# Reading a minibinder's interface with a Nitrospira HEAT repeat protein

A tyrosine on one of the target's helices is the landmark of this site, with two helices of the starting binder resting against it. The target is a HEAT repeat domain-containing protein from Nitrospira sp., possibly a single domain of it, and the binder is 67 residues long. Every structure and binding outcome here was computed, not measured.

Target: MRSVFFIVVGIFFGGCDSYTSPHQQFFEKPPDVQASEIHHYPLDEQISLMILGMQQEPPQNGLVAEVAKNGEVVLPTLLHRLPIVEDEHQLGAILYCLLEIDLRHYEWKNDPKYVPLLQQELAKMTDSALRQEATRAVLSGAASHSNFEKRPSD

Starting binder: SRIERRAEAAIAFVRFFVRAYGLDIDDDEIRRIVARVFAEAIRSGGDPADVARPVMDTIIRRAYKRR

Predicted complex (target, then binder):
């Protein structure tokens, strides 16, 4: 675990008062209430709460599962967050959610639209080491799945 | 097979996650956890897609139980 991190959420330029209160109060609630309430937020805020939840002790991996229930609908938003992650911890939360979606909700690895899109967003990452590790962690199986999915009988 | 590919993908992601989160879990333990969860799923007739959550739950639970 990274020893020093802080939550940098809730201050958005958008002239909105909605970003400051929900973050603080959200994590004071029990985990089962967090999992229920996260669905009430816009998709981008759900992803932010999920990332912050994975920084808790212990990590609130149940929030990842809840965000993943959005299925295909949340994929564009998740993918757009990839180039702006600040560290491998945030990256891990997003990749976890992407894999949870593929495994349980929408097999995006088998959709010819999404693997190239993921590769495009990963290519925008400025940290080449993080980019390389993310690619290995999430796409090595996708390449194998893509080859198998193109076979006529399997 | 599809099960073997999912197990290797799970191992690859868990290695990354363990490193990213600084967890004190070595590669042999990762492989044992993945193997155990997949064996349980097969034994119970479960869907291999259901194994990712139990693996991650196990990893997190072990990493944060050590005191």
């Amino acid at each position: 675990m990274r020893s020093v991190f802080f939550i940098v959420v809730g201050i958005f330029f958008g002239g909105c008062d909605s970003y400051t209160s929900p973050h603080q109060q959200f994590f004071e609630k029990p985990p089962d209430v967090q999992a229920s309430e996260i669905h009430h937020y816009p998709l981008d805020e759900q992803i932010s709460l999920m990332i912050l939840g994975m920084q808790q002790e212990p990590p609130q991996n149940g929030l990842v599962a809840e965000v993943a229930k959005n299925g295909e609908v949340v994929l564009p938003t998740l993918l757009h967050r990839l180039p702006i992650v600040e560290d491998e911890h945030q990256l891990g939360a997003i990749l976890y959610c992407l894999l949870e979606i593929d495994l349980r909700h929408y097999e995006w690895k088998n959709d010819p639209k999404y693997v190239p899109l993921l590769q495009q967003e990963l290519a925008k990452m400025t940290d080449s080491a993080l980019r390389q590790e993310a690619t290995r962690a999430v796409l090595s199986g996708a390449a194998s799945h893509s080859n198998f999915e193109k076979r006529p009988s399997d | 097979s599809r099960i073997e590919r999912r197990a290797e993908a799970a191992i690859a992601f868990v290695r990354f996650f363990v490193r990213a989160y600084g967890l004190d879990i070595d590669d042999d333990e990762i492989r044992r956890i993945v193997a155990r969860v997949f064996a349980e799923a097969i034994r119970s007739g479960g869907d291999p897609a259901d194994v990712a959550r139990p693996v991650m739950d196990t990893i997190i639970r072990r990493a944060y139980k050590r005191r």

That tyrosine is Y96. At the start, binder helix 1 laid F13, F16, F17 and Y21 across a largely nonpolar target surface that included M54, L91, L95, Y96 and L99, with salt bridges at the edges. Binder helix 3 covered Y96 and the target's E57 to N61 stretch. Edits always refer to the binder, and each variant was compared with the reference, meaning the best design up to that point.

## Helix 1 and the loop before helix 3

By the model's reckoning, F13L was a weaker binder than the reference. The phenylalanine in helix 1 had rested on target L95, Y96, L99 and A137, and leucine held the leucines and tyrosine but let go of A137. Binder Y21 also lost target M54 and a backbone hydrogen bond to H89. The smaller side chain may have seated the helix less well in this particular design.

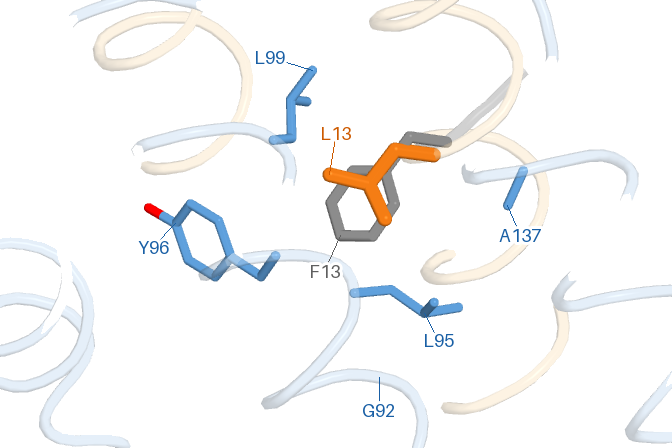
F13L near target L95, Y96, L99 and A137, with the old side chain gray, the new one orange and target residues blue. Dashes in these pictures mark polar contacts in a single prediction; the text counts only contacts that most of the models share.

If tested, A49G should come out far ahead of the reference. This loop alanine had only grazed target L103 and R104, and glycine grazed just L103. Elsewhere, binder R6 gained a hydrogen bond to the target's L103 backbone, F13 reached target G92 and F16 reached target E88, while F16 and Y21 gave up other contacts. Glycine's backbone freedom plausibly let the helices settle differently, though the contacts hardly explain so large a gain. A49G became the reference.

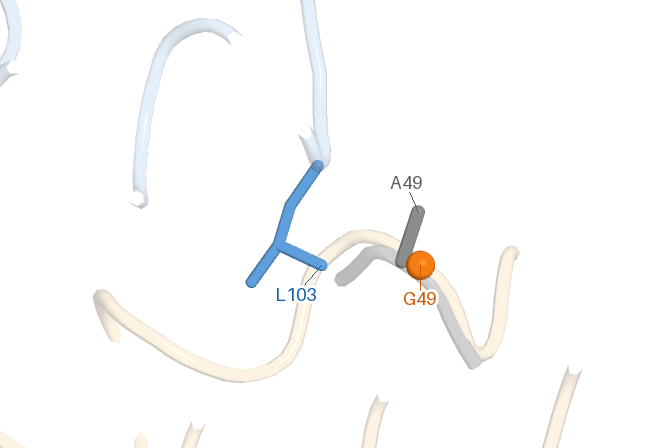
A49G beside target L103.

Binding after A9E was predicted to be worse than that of the reference. The helix 1 alanine had barely reached target L99, K109 and S140. Glutamate formed a salt bridge with K109 but also sat near the target's negative D102, and binder R6 lost its new hydrogen bond. The mixed charges may have left the bridge worth little on its own.

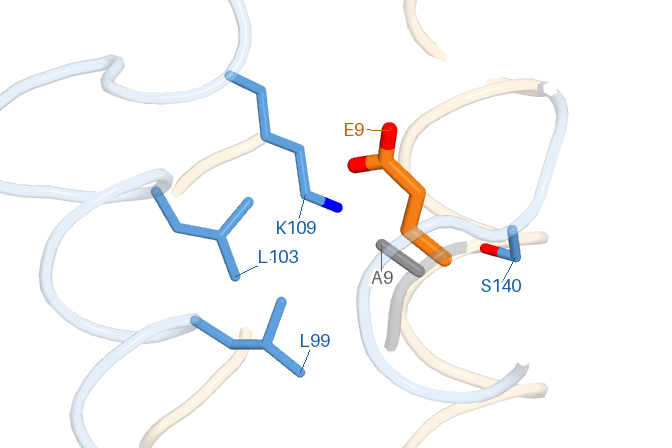
A9E among target L99, L103, K109 and S140.

The model rated R5L/A12V/F16N a far weaker binder than the reference, and could not place it reliably. In helix 1, R5 had hydrogen-bonded to the target's G141 backbone, A12 had brushed target S140, and F16 had covered target E88, L91, G92, L95 and E133. Small, polar asparagine seems a poor substitute for that ring, but the edits were not separated.

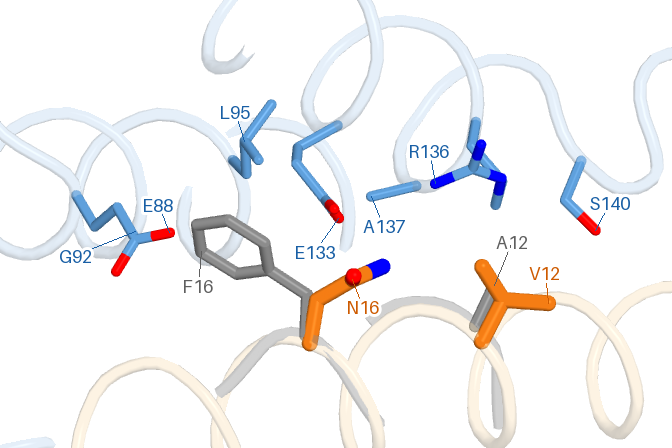
F16N and A12V, laid onto the earlier design's pose, near target E88, G92, L95, E133 and S140.

## Helix 3 and its neighbors across the interface

In a test, I60F would be expected to fall far behind the reference. The helix 3 isoleucine had sat against target P59 and N61, and phenylalanine kept both while adding M54. However, binder R6 lost its hydrogen bond to target L103, F13 left target G92, and D50 stopped packing against target R104. The bulky ring probably improved local packing at the expense of the overall fit.

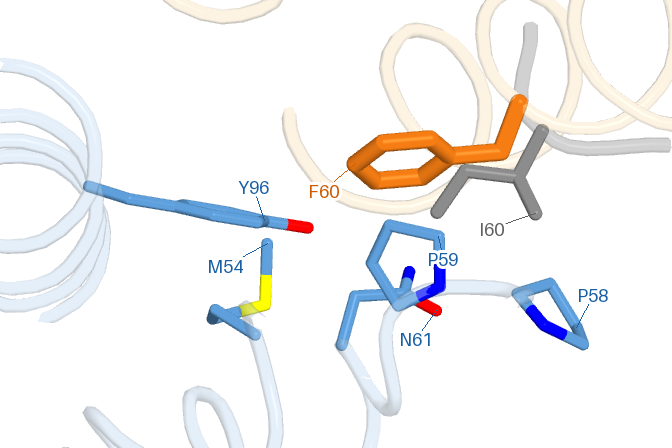
I60F with target M54, P58, P59, N61 and Y96.

Predicted binding after F17Y/D50K/M56L was far worse than the reference's, with no trustworthy docked structure. F17 in helix 1 had leaned on target M54, loop residue D50 had paired with target R104, and M56 in helix 3 had lain against target Y96. Lysine facing arginine is an obvious suspect, although the added hydroxyl or the branched leucine could also have mattered.

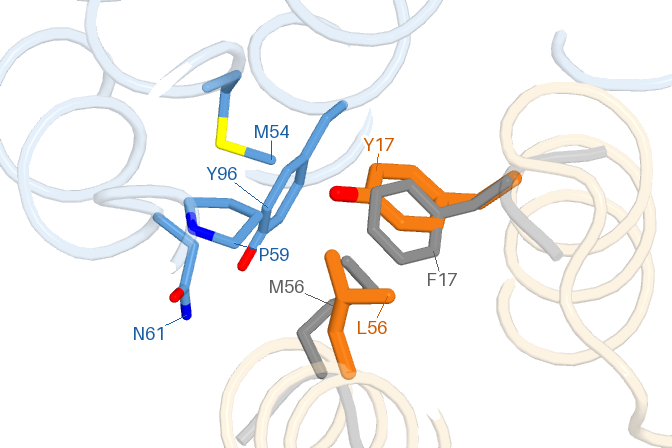
F17Y and M56L near target M54, P59, N61 and Y96.

As modelled, R19Y/R53Q/I60V was a far weaker binder than the reference. Tyrosine at 19 in helix 1 gave up the salt bridge to target E133 and found no lasting partner. In helix 3, glutamine at 53 skimmed the same surface as arginine, while the shorter valine at 60 kept target P59 but lost N61. Binder Y21 also left target M54 and P59, so the cost may have been spread across both helices.

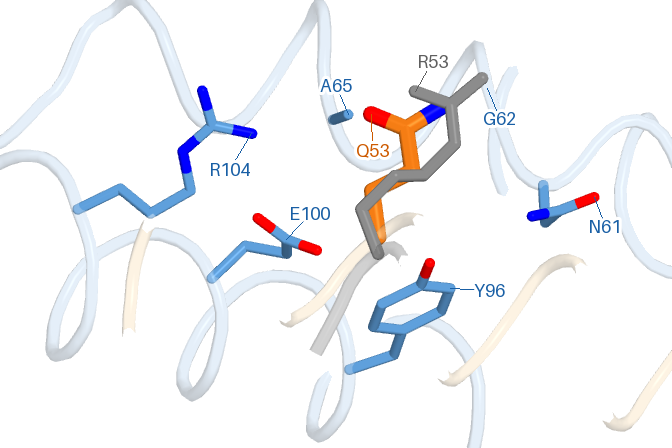
R53Q near target N61, G62, A65, Y96, E100 and R104.

## The contact face of helix 1

Put to a test, A9E/A10V/F16Y should come out far ahead of the reference. Tyrosine at 16 kept most of phenylalanine's packing, left target L95, and hydrogen-bonded to the target's E88 backbone. Valine at 10 lightly touched target L103 as well as L99. Glutamate at 9 again bridged to target K109 near D102, and now also packed against G141. Binder R53 gained a backbone hydrogen bond with target E100.

Since A9E alone had been unfavorable, the gain presumably needed one or both of its companions. An aromatic ring with a polar tip suits a spot where nonpolar surface meets exposed backbone, but no variant isolated F16Y. All three edits entered the reference.

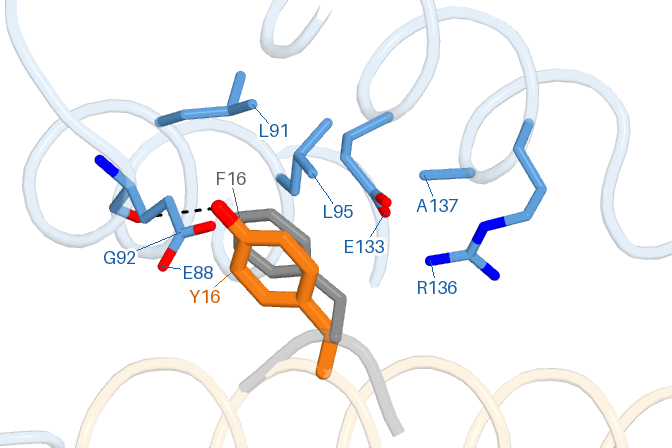
F16Y among target E88, L91, G92, L95, E133, R136 and A137.

Binding after R6M/E9D/F13R was computed to be far worse than that of the reference, and the complex was too uncertain to interpret. R6 had paired with target E107, E9 with target K109, and F13 had covered target G92, L95, Y96 and L99. The edits removed a charge, shortened an acid and put arginine at a greasy spot, any of which could have hurt.

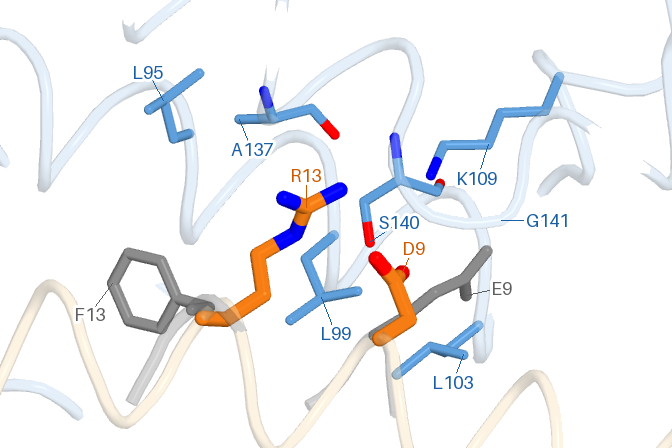
F13R and E9D, laid onto the earlier design's pose, near target L95, L99, K109 and G141.

By the model's reckoning, F13L on this newer background was about as good a binder as the reference. Leucine again kept target L95, Y96 and L99, this time losing G92. Binder E9 picked up target L99 and A12 reached target E133 and R136, perhaps compensating. The same edit had been costly earlier, so the need for a ring apparently depended on its surroundings. The reference kept F13.

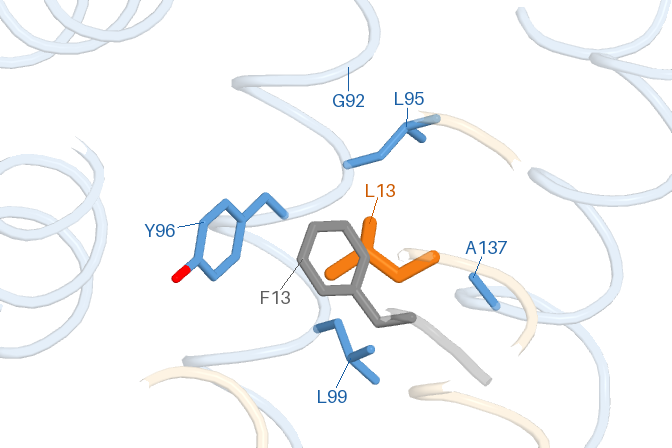
F13L with target G92, L95, Y96, L99 and A137.

If tested, E9R/F17R/D57N should land far behind the reference, and the model found no convincing placement for it. E9 had bridged to target K109, F17 had rested on target M54, and D57 in helix 3 had hydrogen-bonded to target N61. Arginines facing a lysine and a methionine look like poor matches, though the blame could not be divided.

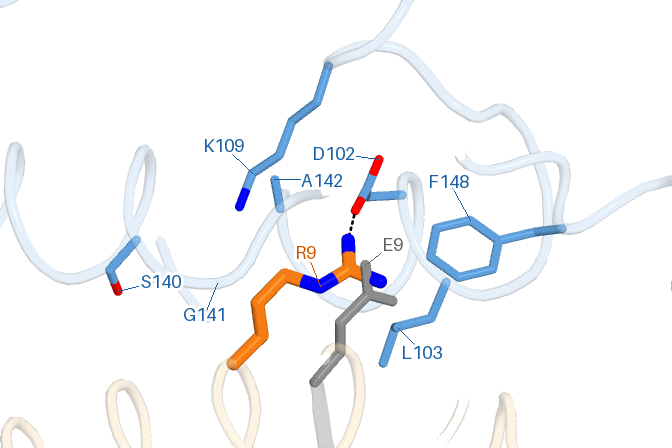
E9R near target D102, L103, K109, S140 and G141.

## Positions off the contact surface

Predicted binding after P54Q was on par with that of the reference. Neither proline nor glutamine at this helix 3 position made lasting contact with the target, which probably explains the indifference. The edit was not kept.

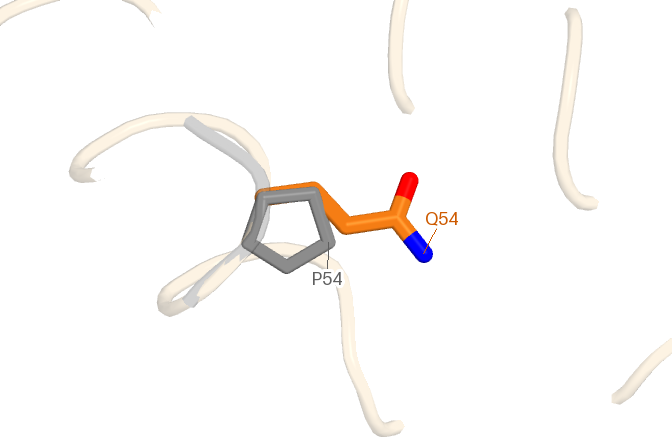
P54Q, with no target residue close enough to be drawn.

The model judged D47N about as good a binder as the reference. This loop position stayed clear of the target with or without its charge. Binder R19 gained a salt bridge to target E88 and moved away from target R136, with no evident benefit, and D47 stayed.

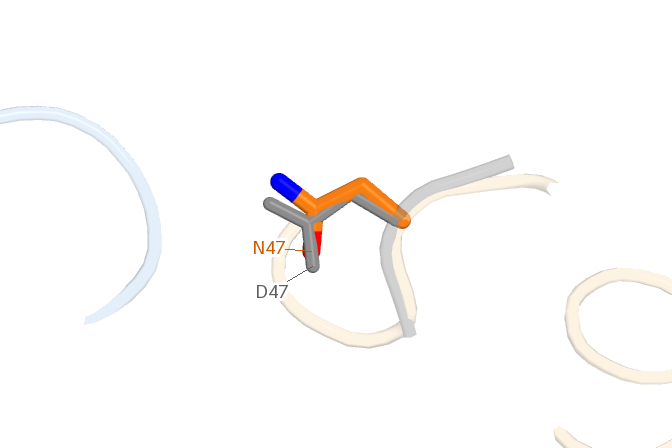
D47N, with no target residue near enough to show.

## The N-terminal half of helix 1

Tested against the reference, E8Y/E9Y/F13M should come out behind. Position 8 had no stable target contact before or after. Tyrosine at 9 packed against target K109 but could not make the salt bridge, and methionine at 13 held target L95, Y96 and L99 without G92. The binder shifted, and its A20 and Y21 lost hydrogen bonds to target H89 and M54, which may have outweighed the contacts gained elsewhere.

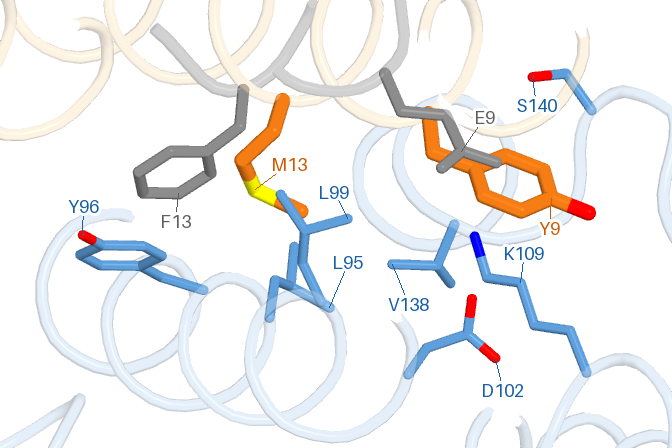
E9Y and F13M near target L95, Y96, L99, D102 and K109.

Binding after R6L/Y16T/I60E was predicted to be far worse than the reference's, with no dependable binding geometry. Leucine could not replace R6's salt bridge to target E107, and threonine was probably too short for Y16's place by target E88, L91 and G92. In helix 3, glutamate put a charge where I60 had met target P59 and N61. Their separate costs remained unknown.

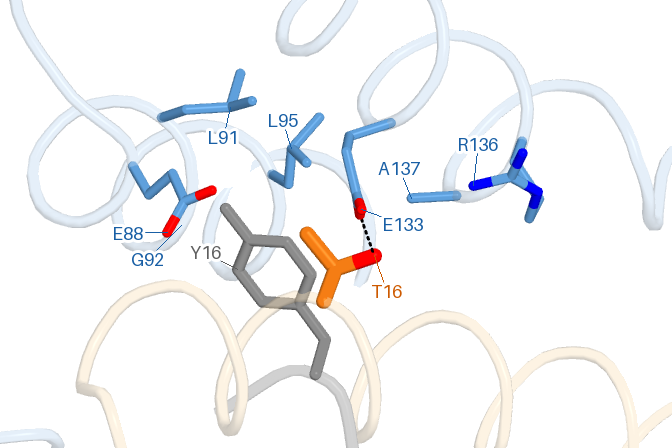
Y16T near target E88, L91, G92, L95 and E133.

By the model's reckoning, R6K was about as good a binder as the reference. Lysine kept the packing against target L103 but lost the salt bridge to E107, suggesting that this bridge was dispensable here. The reference kept its arginine.

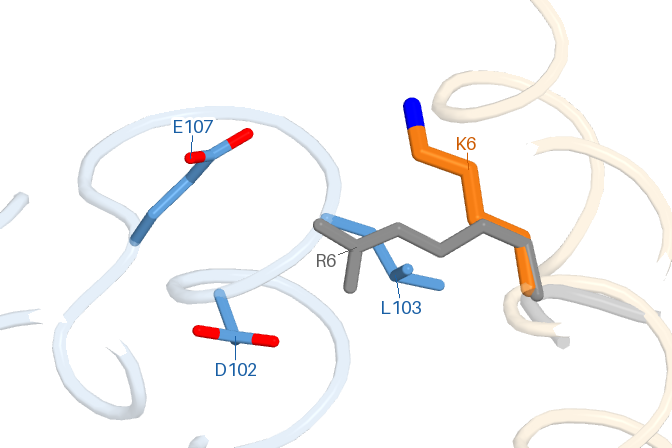
R6K beside target D102, L103 and E107.

## What the site asks of a binder

The best design overall carried A9E/A10V/F16Y/A49G. It had a confidently modelled interface and was predicted to bind far better than the start.

Final binder: SRIERRAEEVIAFVRYFVRAYGLDIDDDEIRRIVARVFAEAIRSGGDPGDVARPVMDTIIRRAYKRR

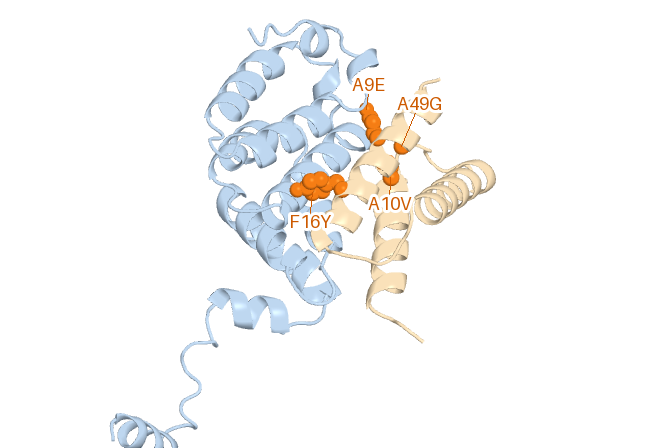
The whole final complex, with the target pale blue, the binder pale orange and side chains that differ from the start as orange spheres.

The predictions favor a hydrophobic core with polar contacts around its edge. Binder position 13 should cover target L95, Y96 and L99, with phenylalanine the safer choice and leucine tolerated in the later background. Position 16 suits an aromatic side chain by target L91 and G92, and tyrosine there, with E9 and V10, gave the best combination. Binder F17, Y21, M56 and I60 complete the packing around target M54, P59 and Y96, and glycine is favored at loop position 49.

At the rim, the best design paired binder E9, R19 and D50 with target K109, E133 and R104, though none of these bridges was shown to help by itself. Position 6 accepted either arginine or lysine against target L103, and the edits at 47 and 54 made little difference.

The predictions argue against phenylalanine at 60. More tentatively, since the evidence came from combined edits, they discourage charges at 13, 17 or 60, small polar residues at 16, and positive side chains facing target K109 or R104.